Interviewer: How does a binder grip a mostly helical surface where oily side chains lie right beside charged ones? That is the problem at this site on a DUF732 domain-containing protein from Mycobacteriaceae.

The target sequence is: MTRVFATLALLIGAAITTAPTADADQDSYLKRIEPKMAFLTRTQILTEGQKVCQLIRSGHSSSDAIPMVVEDLNMSVPSAVDLIIAAVVELGC

The starting nanobody is: QVQLVESGGGLVQAGGSLRLSCAASGFTISPFRMAWFRRAPGKEREFVAAIYWVGGRAFYTDSVKGRFTISRDHAKNTVSLQMNSLRPEDTAVYYCAATTRPSTRHIPESFDYWGQGTRVTVSA

The two are predicted to dock like this:
Amino acid sequence: MTRVFATLALLIGAAITTAPTADADQDSYLKRIEPKMAFLTRTQILTEGQKVCQLIRSGHSSSDAIPMVVEDLNMSVPSAVDLIIAAVVELGC
Amino acid sequence: QVQLVESGGGLVQAGGSLRLSCAASGFTISPFRMAWFRRAPGKEREFVAAIYWVGGRAFYTDSVKGRFTISRDHAKNTVSLQMNSLRPEDTAVYYCAATTRPSTRHIPESFDYWGQGTRVTVSA
């Protein structure tokens, strides 16, 4: 039973989780937020989204990320909120 | 039960180097920022350096830029201050500080947790 579920999850997950889910999450995140952030590089946008997720996974609320994003990317609070929402929704944090 | 314990202070000649370390324990959520402050005799605590725990972006007071480097190590739960090109005016008790609140101001009131300090003496 556990072998079948682990194998089935890994088989479905191996077909699904070997690459496409992580890349698809990053692609959907970038597609959502890049048009709003023309003054930033793709690397800046992606790195900051990953920091937002790391902060949340460490026990902080998503709103705790606002001053970090504002300071890191020198952006307005509304723009930081847009980035944080995109990270939570698309990166799955 | 948060504890911050500094180490690495001592006596050093001007131009020399020291590395301070701060071991953190007891956090239930990670710090937002960690910092070093210092207090010279007869003076108030002043900001030296801070670092975002996540992401590692660092900030320094002007008088130490280029000479001091703050860093953190997630695996060891430590923050460190590498102090190079030390001057007699760097003589102070150095305090490790931490906050879990999303504050970005570099003042003592922004930090909830404090170590007992480690003395650094820089001789001429």

Designer: It has to cover the oily part while giving the charges polar partners. All structures and binding effects here come from computation, not measurement, and numbering is sequential along each chain, with no antibody scheme. At the start, the binder's Phe32, Tyr52 and Val54 cover target Leu55, Pro67 and Met68, while its Arg57 reaches target Glu71 and Asp72. Each trial edits the best design so far, the parent sequence.

Interviewer: Is the interaction likely to be reinforced by V54I+T104S+H106Y?

Designer: No, it is predicted to be undermined. In the parent sequence, Val54 rests on target Lys51 and Leu55, binder Thr104 on target Pro67 and Glu71, and binder His106 has no steady partner. The variant has no reliable pose, so contacts cannot explain the loss.

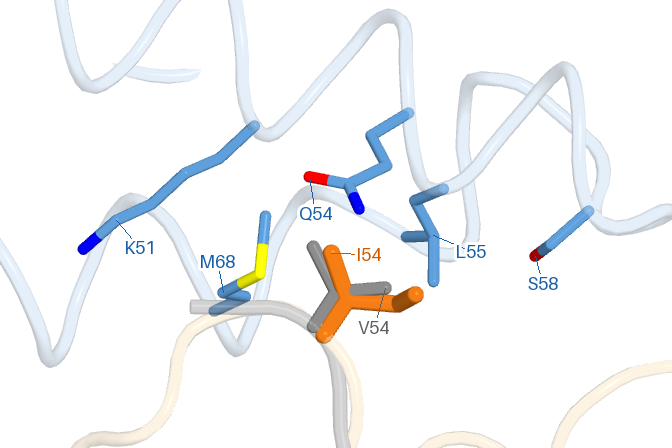
V54I near target Lys51, Leu55 and Met68, with the old side chain gray, the new one orange and target residues blue. In every panel, a dashed line is a polar contact in that particular model; the discussion ignores those that don't recur across predictions.

Interviewer: Does G55A+T100V improve or worsen binding?

Designer: It worsens predicted binding greatly. Binder Gly55 and Thr100 only graze target Lys51 and His60, respectively, and the variant cannot be placed confidently. They may matter for loop shape instead.

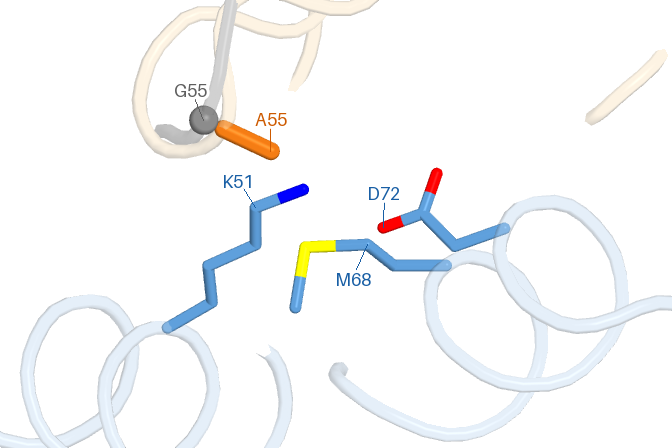
G55A overlaid on the parent's pose, near target Lys51, Met68 and Asp72.

Interviewer: Assume Y52L+V54M+G55D were introduced. Is binding predicted to drop?

Designer: Yes, steeply. Binder Tyr52 lies against target Met68 and hydrogen-bonds to target Glu71, a bond leucine's side chain cannot make. With three CDR2 edits and no dependable pose, the blame stays unassigned.

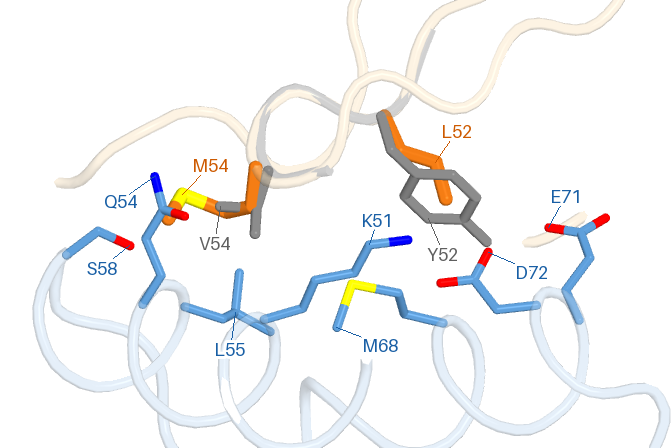
V54M and Y52L overlaid on the parent's pose, near target Leu55, Met68 and Glu71.

Interviewer: Would you keep S30K+F32V+Y52N or drop it?

Designer: Drop it; predicted binding suffers badly. Binder Ser30 hydrogen-bonds to target Ser58 and His60, and the two rings cover target Leu55, Pro67 and Met68. No clear pose emerges, perhaps because smaller side chains leave that patch bare.

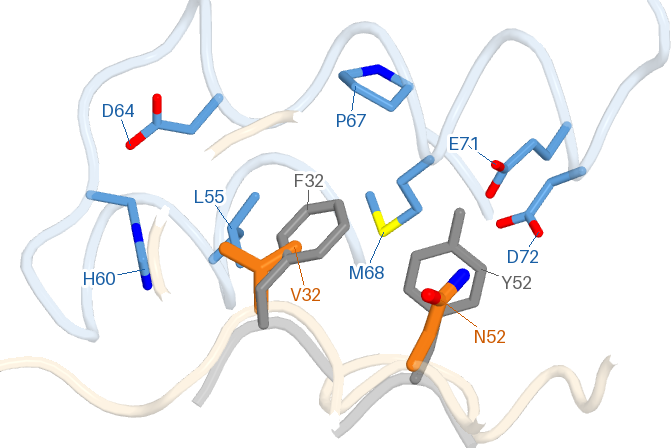
F32V and Y52N near target Leu55, Pro67, Met68 and Glu71.

Interviewer: Is S30Q+R57Y+P102K likely to strengthen the interaction?

Designer: No, it is expected to weaken greatly. Binder Arg57 forms a salt bridge with target Asp72, and binder Pro102 sits against target Asp64 and Pro67. The edits remove that charge and the proline's rigidity, but the new contacts are unresolved.

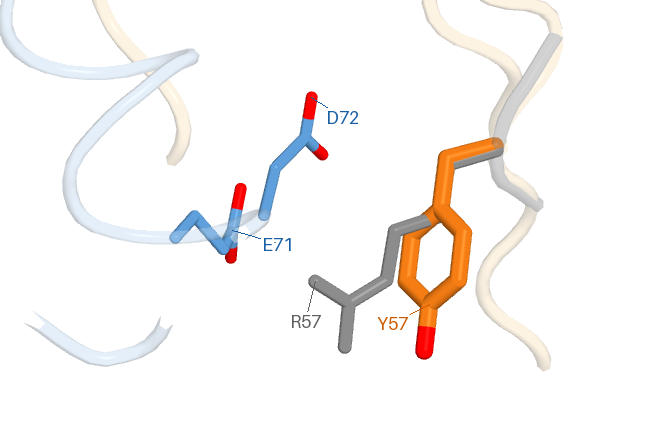
R57Y overlaid on the parent's pose, near target Glu71 and Asp72.

Interviewer: Can you tell me whether I29R+T100L+S103G helps or hurts?

Designer: It hurts computed binding severely. Binder Ile29 touches target Gly59, while the two CDR3 residues make little steady contact. Glycine might loosen that loop, though there is no trustworthy pose to check against.

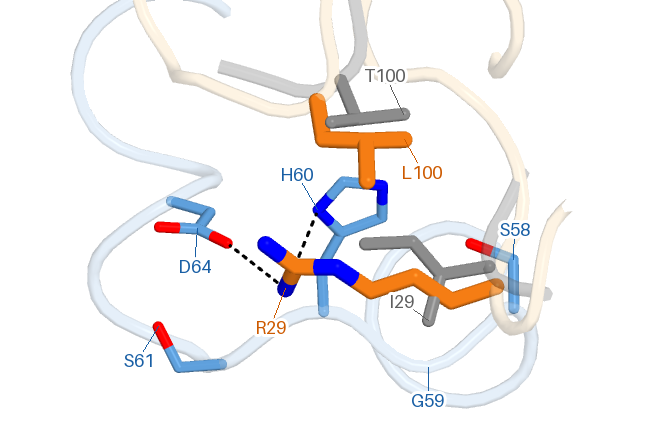
I29R and T100L near target Gly59, His60 and Asp64.

Interviewer: With F32R+V54G+P102T, is binding predicted to fall?

Designer: Yes, a long way. The three original side chains together cover target Leu55 and Pro67, and the variant finds no settled placement. A charge, a gap and a polar group plausibly suit that oily surface poorly.

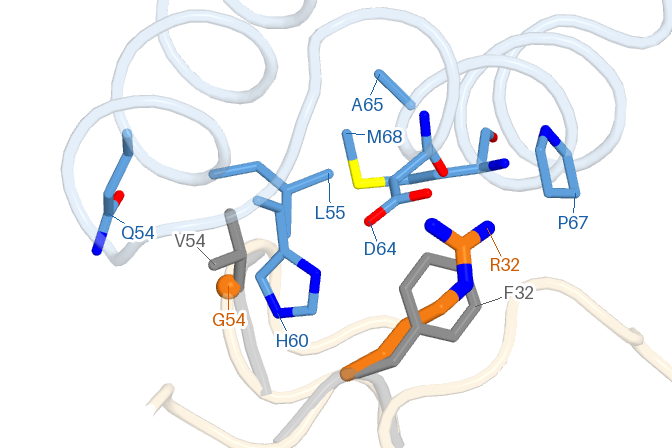
F32R and V54G overlaid on the parent's pose, near target Leu55, Pro67 and Met68.

Interviewer: Would you keep or drop I29R alone?

Designer: Keep it; predicted binding improves, making this the parent sequence. Like isoleucine, arginine touches target Gly59, but it also lies against target His60, hydrogen-bonds to it and forms a salt bridge with target Asp64. Its length and charge seem useful here, and the earlier loss with I29R probably involved its companion edits.

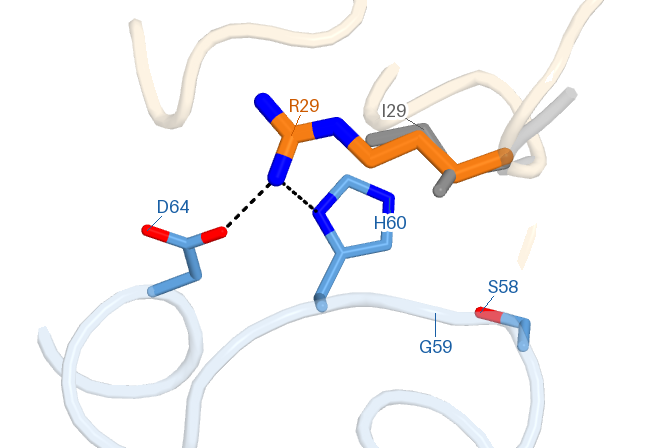
I29R near target Gly59, His60 and Asp64.

Interviewer: Is the interaction likely to be reinforced by F32Y+R57S+F59Y?

Designer: Yes, that is the prediction, and all three carry forward. Binder Phe32 touched target Leu55 and Met68; the tyrosine meets target Leu55, His60 and Asp64, and hydrogen-bonds to the target backbone at Asp64 and Met68. Binder Ser57 trades arginine's salt bridge for hydrogen bonds to target Lys51 and Asp72. Binder Tyr59 stays against target Glu71, adding bonds to that residue's backbone and to target Asp72.

Elsewhere, binder His106 gains a bond to target Glu71, while a few contacts go, including binder Ser30's backbone bond to target Ser58. Adding hydroxyls while keeping the rings may suit this mixed surface, but no edit is isolated.

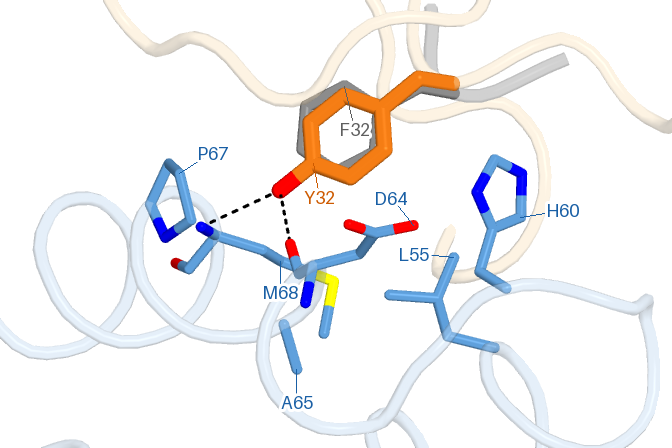
F32Y near target Leu55, His60, Asp64 and Met68.

Interviewer: Does Y52N alone improve or worsen binding?

Designer: It worsens modelled binding sharply. Binder Tyr52 lies on target Met68 and Glu71 and hydrogen-bonds to the latter; the variant has no convincing pose. Asparagine is probably too short and polar to do both jobs.

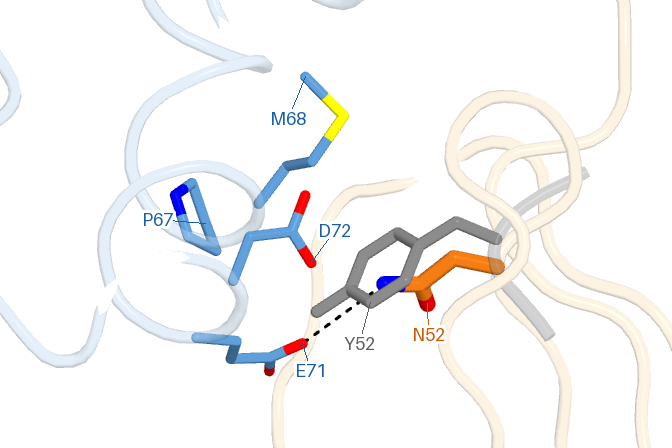
Y52N near target Met68 and Glu71.

Interviewer: Suppose S57H were introduced. Is binding predicted to drop?

Designer: Yes, heavily. Binder Ser57 bonds to target Lys51 and Asp72, and with histidine the placement becomes uncertain. Arginine fitted here earlier, so size alone is a poor explanation; the rigid ring may not reach the same partners.

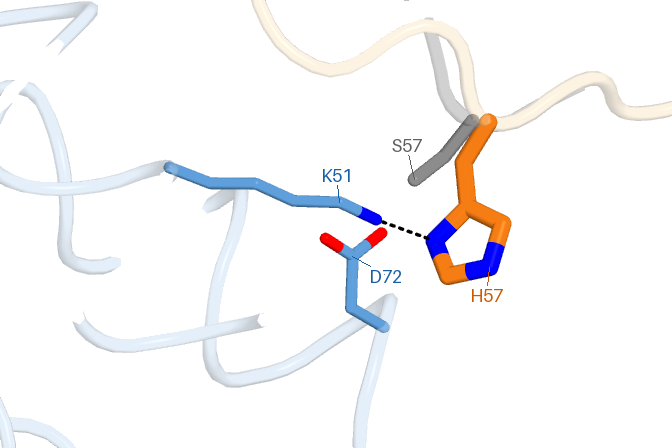
S57H near target Lys51 and Asp72.

Interviewer: Would you keep Y52R+V54I+Y59F?

Designer: Drop it; predicted binding suffers. Binder Arg52 gains salt bridges to target Glu71 and Asp72 but sits near the like charge of target Lys51. Binder Ile54 touches more of the target than valine did, while binder Phe59 loses tyrosine's hydrogen bonds. Repulsion and lost bonds may outweigh the gains.

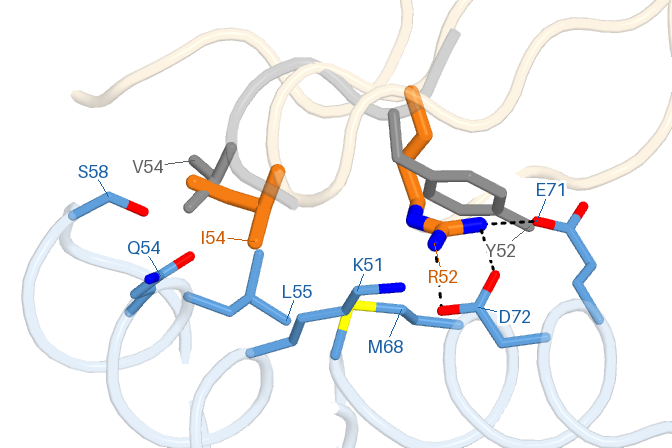
Y52R and V54I near target Lys51, Met68, Glu71 and Asp72.

Interviewer: Is R29Y+S57A+Y59P likely to reinforce the interaction?

Designer: No, it is predicted to undermine it badly. Binder Arg29 only brushes the target in the current parent sequence, but binder Ser57 and Tyr59 both bond to target Asp72. Both hydroxyls disappear and proline may distort the strand, though no firm pose confirms this.

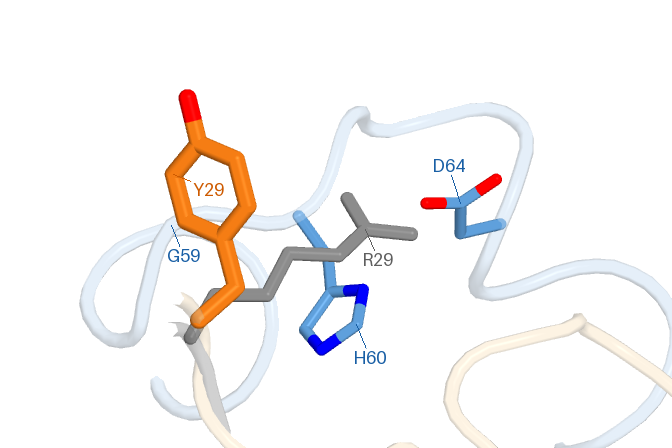
R29Y near target Gly59, His60 and Asp64.

Interviewer: Can you tell me whether V54I+H106K improves or worsens binding?

Designer: It improves predicted binding and becomes the parent sequence. Binder Ile54 keeps valine's contacts with target Gln54 and Leu55 and adds target Ser58. Binder Lys106 replaces histidine's hydrogen bond to target Glu71 with a salt bridge. Either edit could be responsible.

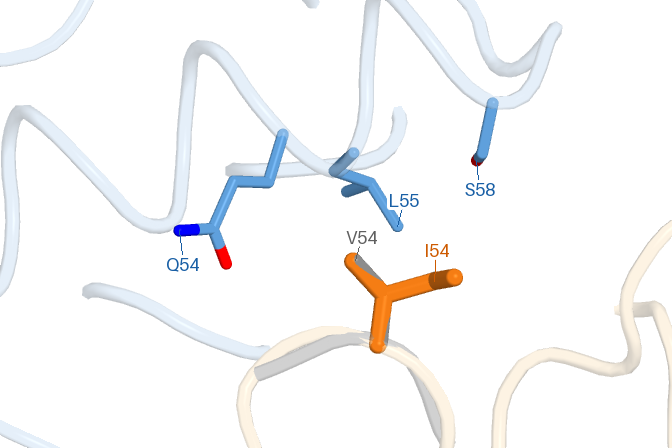
V54I near target Gln54, Leu55 and Ser58.

Interviewer: Assume Y52S+I54F were introduced. Is binding predicted to fall?

Designer: Yes, by a large margin. Binder Phe54 extends its contacts to target His60, but binder Ser52 loses target Met68 and scarcely reaches target Glu71. Binder Tyr59 also loses its bonds to target Asp72. A ring added nearby apparently cannot replace the one removed.

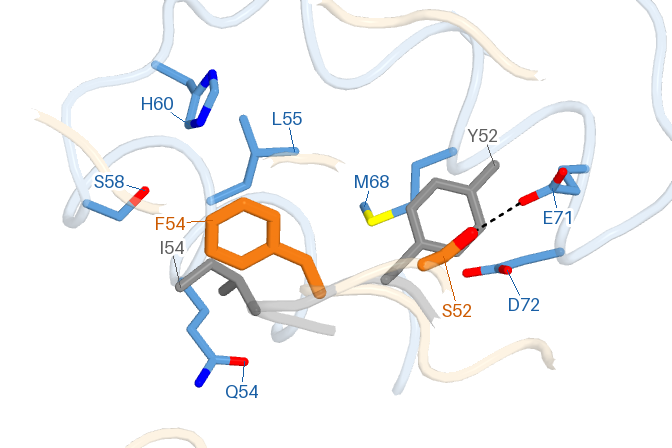
I54F and Y52S near target Leu55, His60, Met68 and Glu71.

Interviewer: Would you keep or drop G55Y+K106I?

Designer: Drop it; computed binding suffers greatly. Isoleucine cannot keep binder Lys106's salt bridge to target Glu71, and tyrosine adds bulk where binder Gly55 just skims target Lys51. Both are plausible causes, but the variant's pose is unresolved.

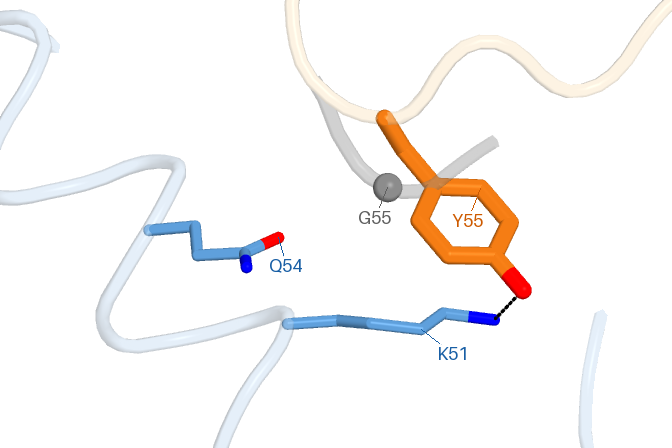
G55Y near target Lys51 and Gln54.

Interviewer: Is the interaction likely to be strengthened by I54V+T104Y+K106H?

Designer: Yes, it is predicted to be, and this becomes the parent sequence. Binder Thr104 touched target Pro67 and Glu71; tyrosine spreads over target Ile66, Pro67 and Val77. Binder Val54 gives up target Ser58, and binder His106 returns to hydrogen-bonding with target Glu71. Those two edits undo V54I+H106K, so T104Y alone accounts for the gain over the design preceding that pair, probably by covering more oily surface.

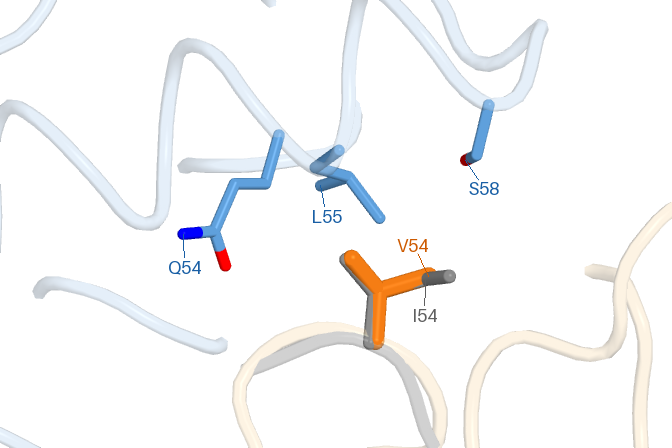
I54V near target Gln54, Leu55 and Ser58.

Interviewer: Does Y32L+S57G+Y104L improve or worsen binding?

Designer: It worsens predicted binding greatly. Binder Leu32 keeps tyrosine's neighbours but loses its bonds to the target backbone. Binder Gly57 loses the bond to target Asp72, and binder Leu104 meets target Pro67 and Val70 while giving up Ile66 and Val77. Oily contact alone seems insufficient, although the three effects cannot be separated.

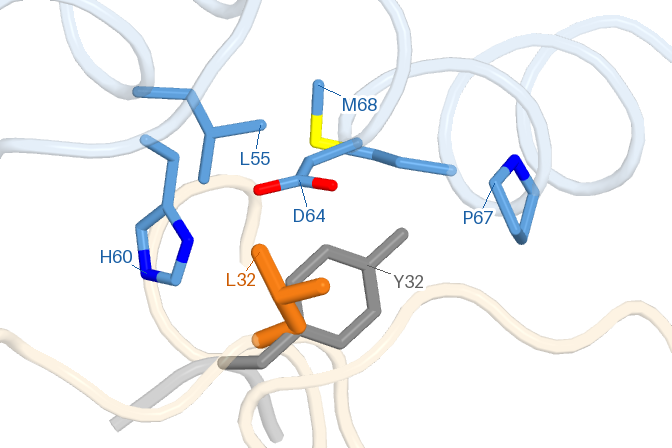
Y32L near target Leu55, His60, Asp64 and Met68.

Interviewer: Which design comes out best overall?

Designer: The one carrying I29R+F32Y+R57S+F59Y+T104Y. It is predicted to bind far better than the start, with a confidently modelled interface.

Its sequence is: QVQLVESGGGLVQAGGSLRLSCAASGFTRSPYRMAWFRRAPGKEREFVAAIYWVGGSAYYTDSVKGRFTISRDHAKNTVSLQMNSLRPEDTAVYYCAATTRPSYRHIPESFDYWGQGTRVTVSA

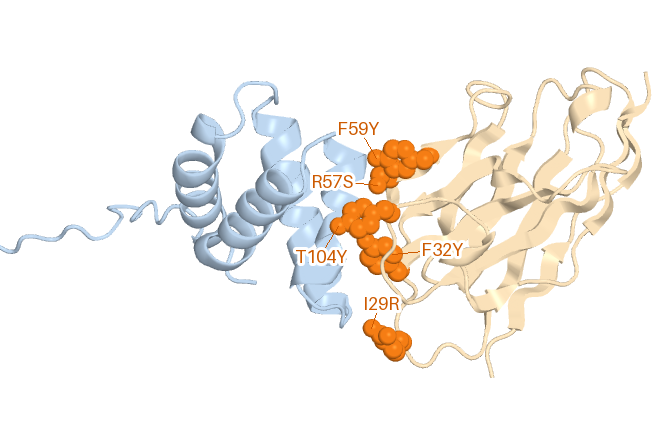
The final complex, with the target pale blue, the binder pale orange and side chains that differ from the start as orange spheres.

Interviewer: What does this target want from a binder?

Designer: The predictions favor tyrosines that combine surface coverage with hydrogen bonding: binder Tyr32 by target Leu55 and Asp64, binder Tyr52 on target Met68 and Glu71, and binder Tyr59 at target Glu71 and Asp72. They also favor a large ring at binder position 104, over target Ile66, Pro67 and Val77.

Around these, the favored binder has valine or isoleucine at 54, serine at 57 facing target Asp72, and histidine or lysine at 106 facing target Glu71. Binder Arg29 helps when introduced, though its contacts later fade. Binder Ser30, Gly55, Thr100 and Pro102 seem worth keeping, but they change only in groups, so that evidence is weaker.

The predictions argue most directly against asparagine at binder position 52 and histidine at 57. More broadly, they disfavor combinations that strip away the interface's rings and hydroxyls, even when new salt bridges form in exchange.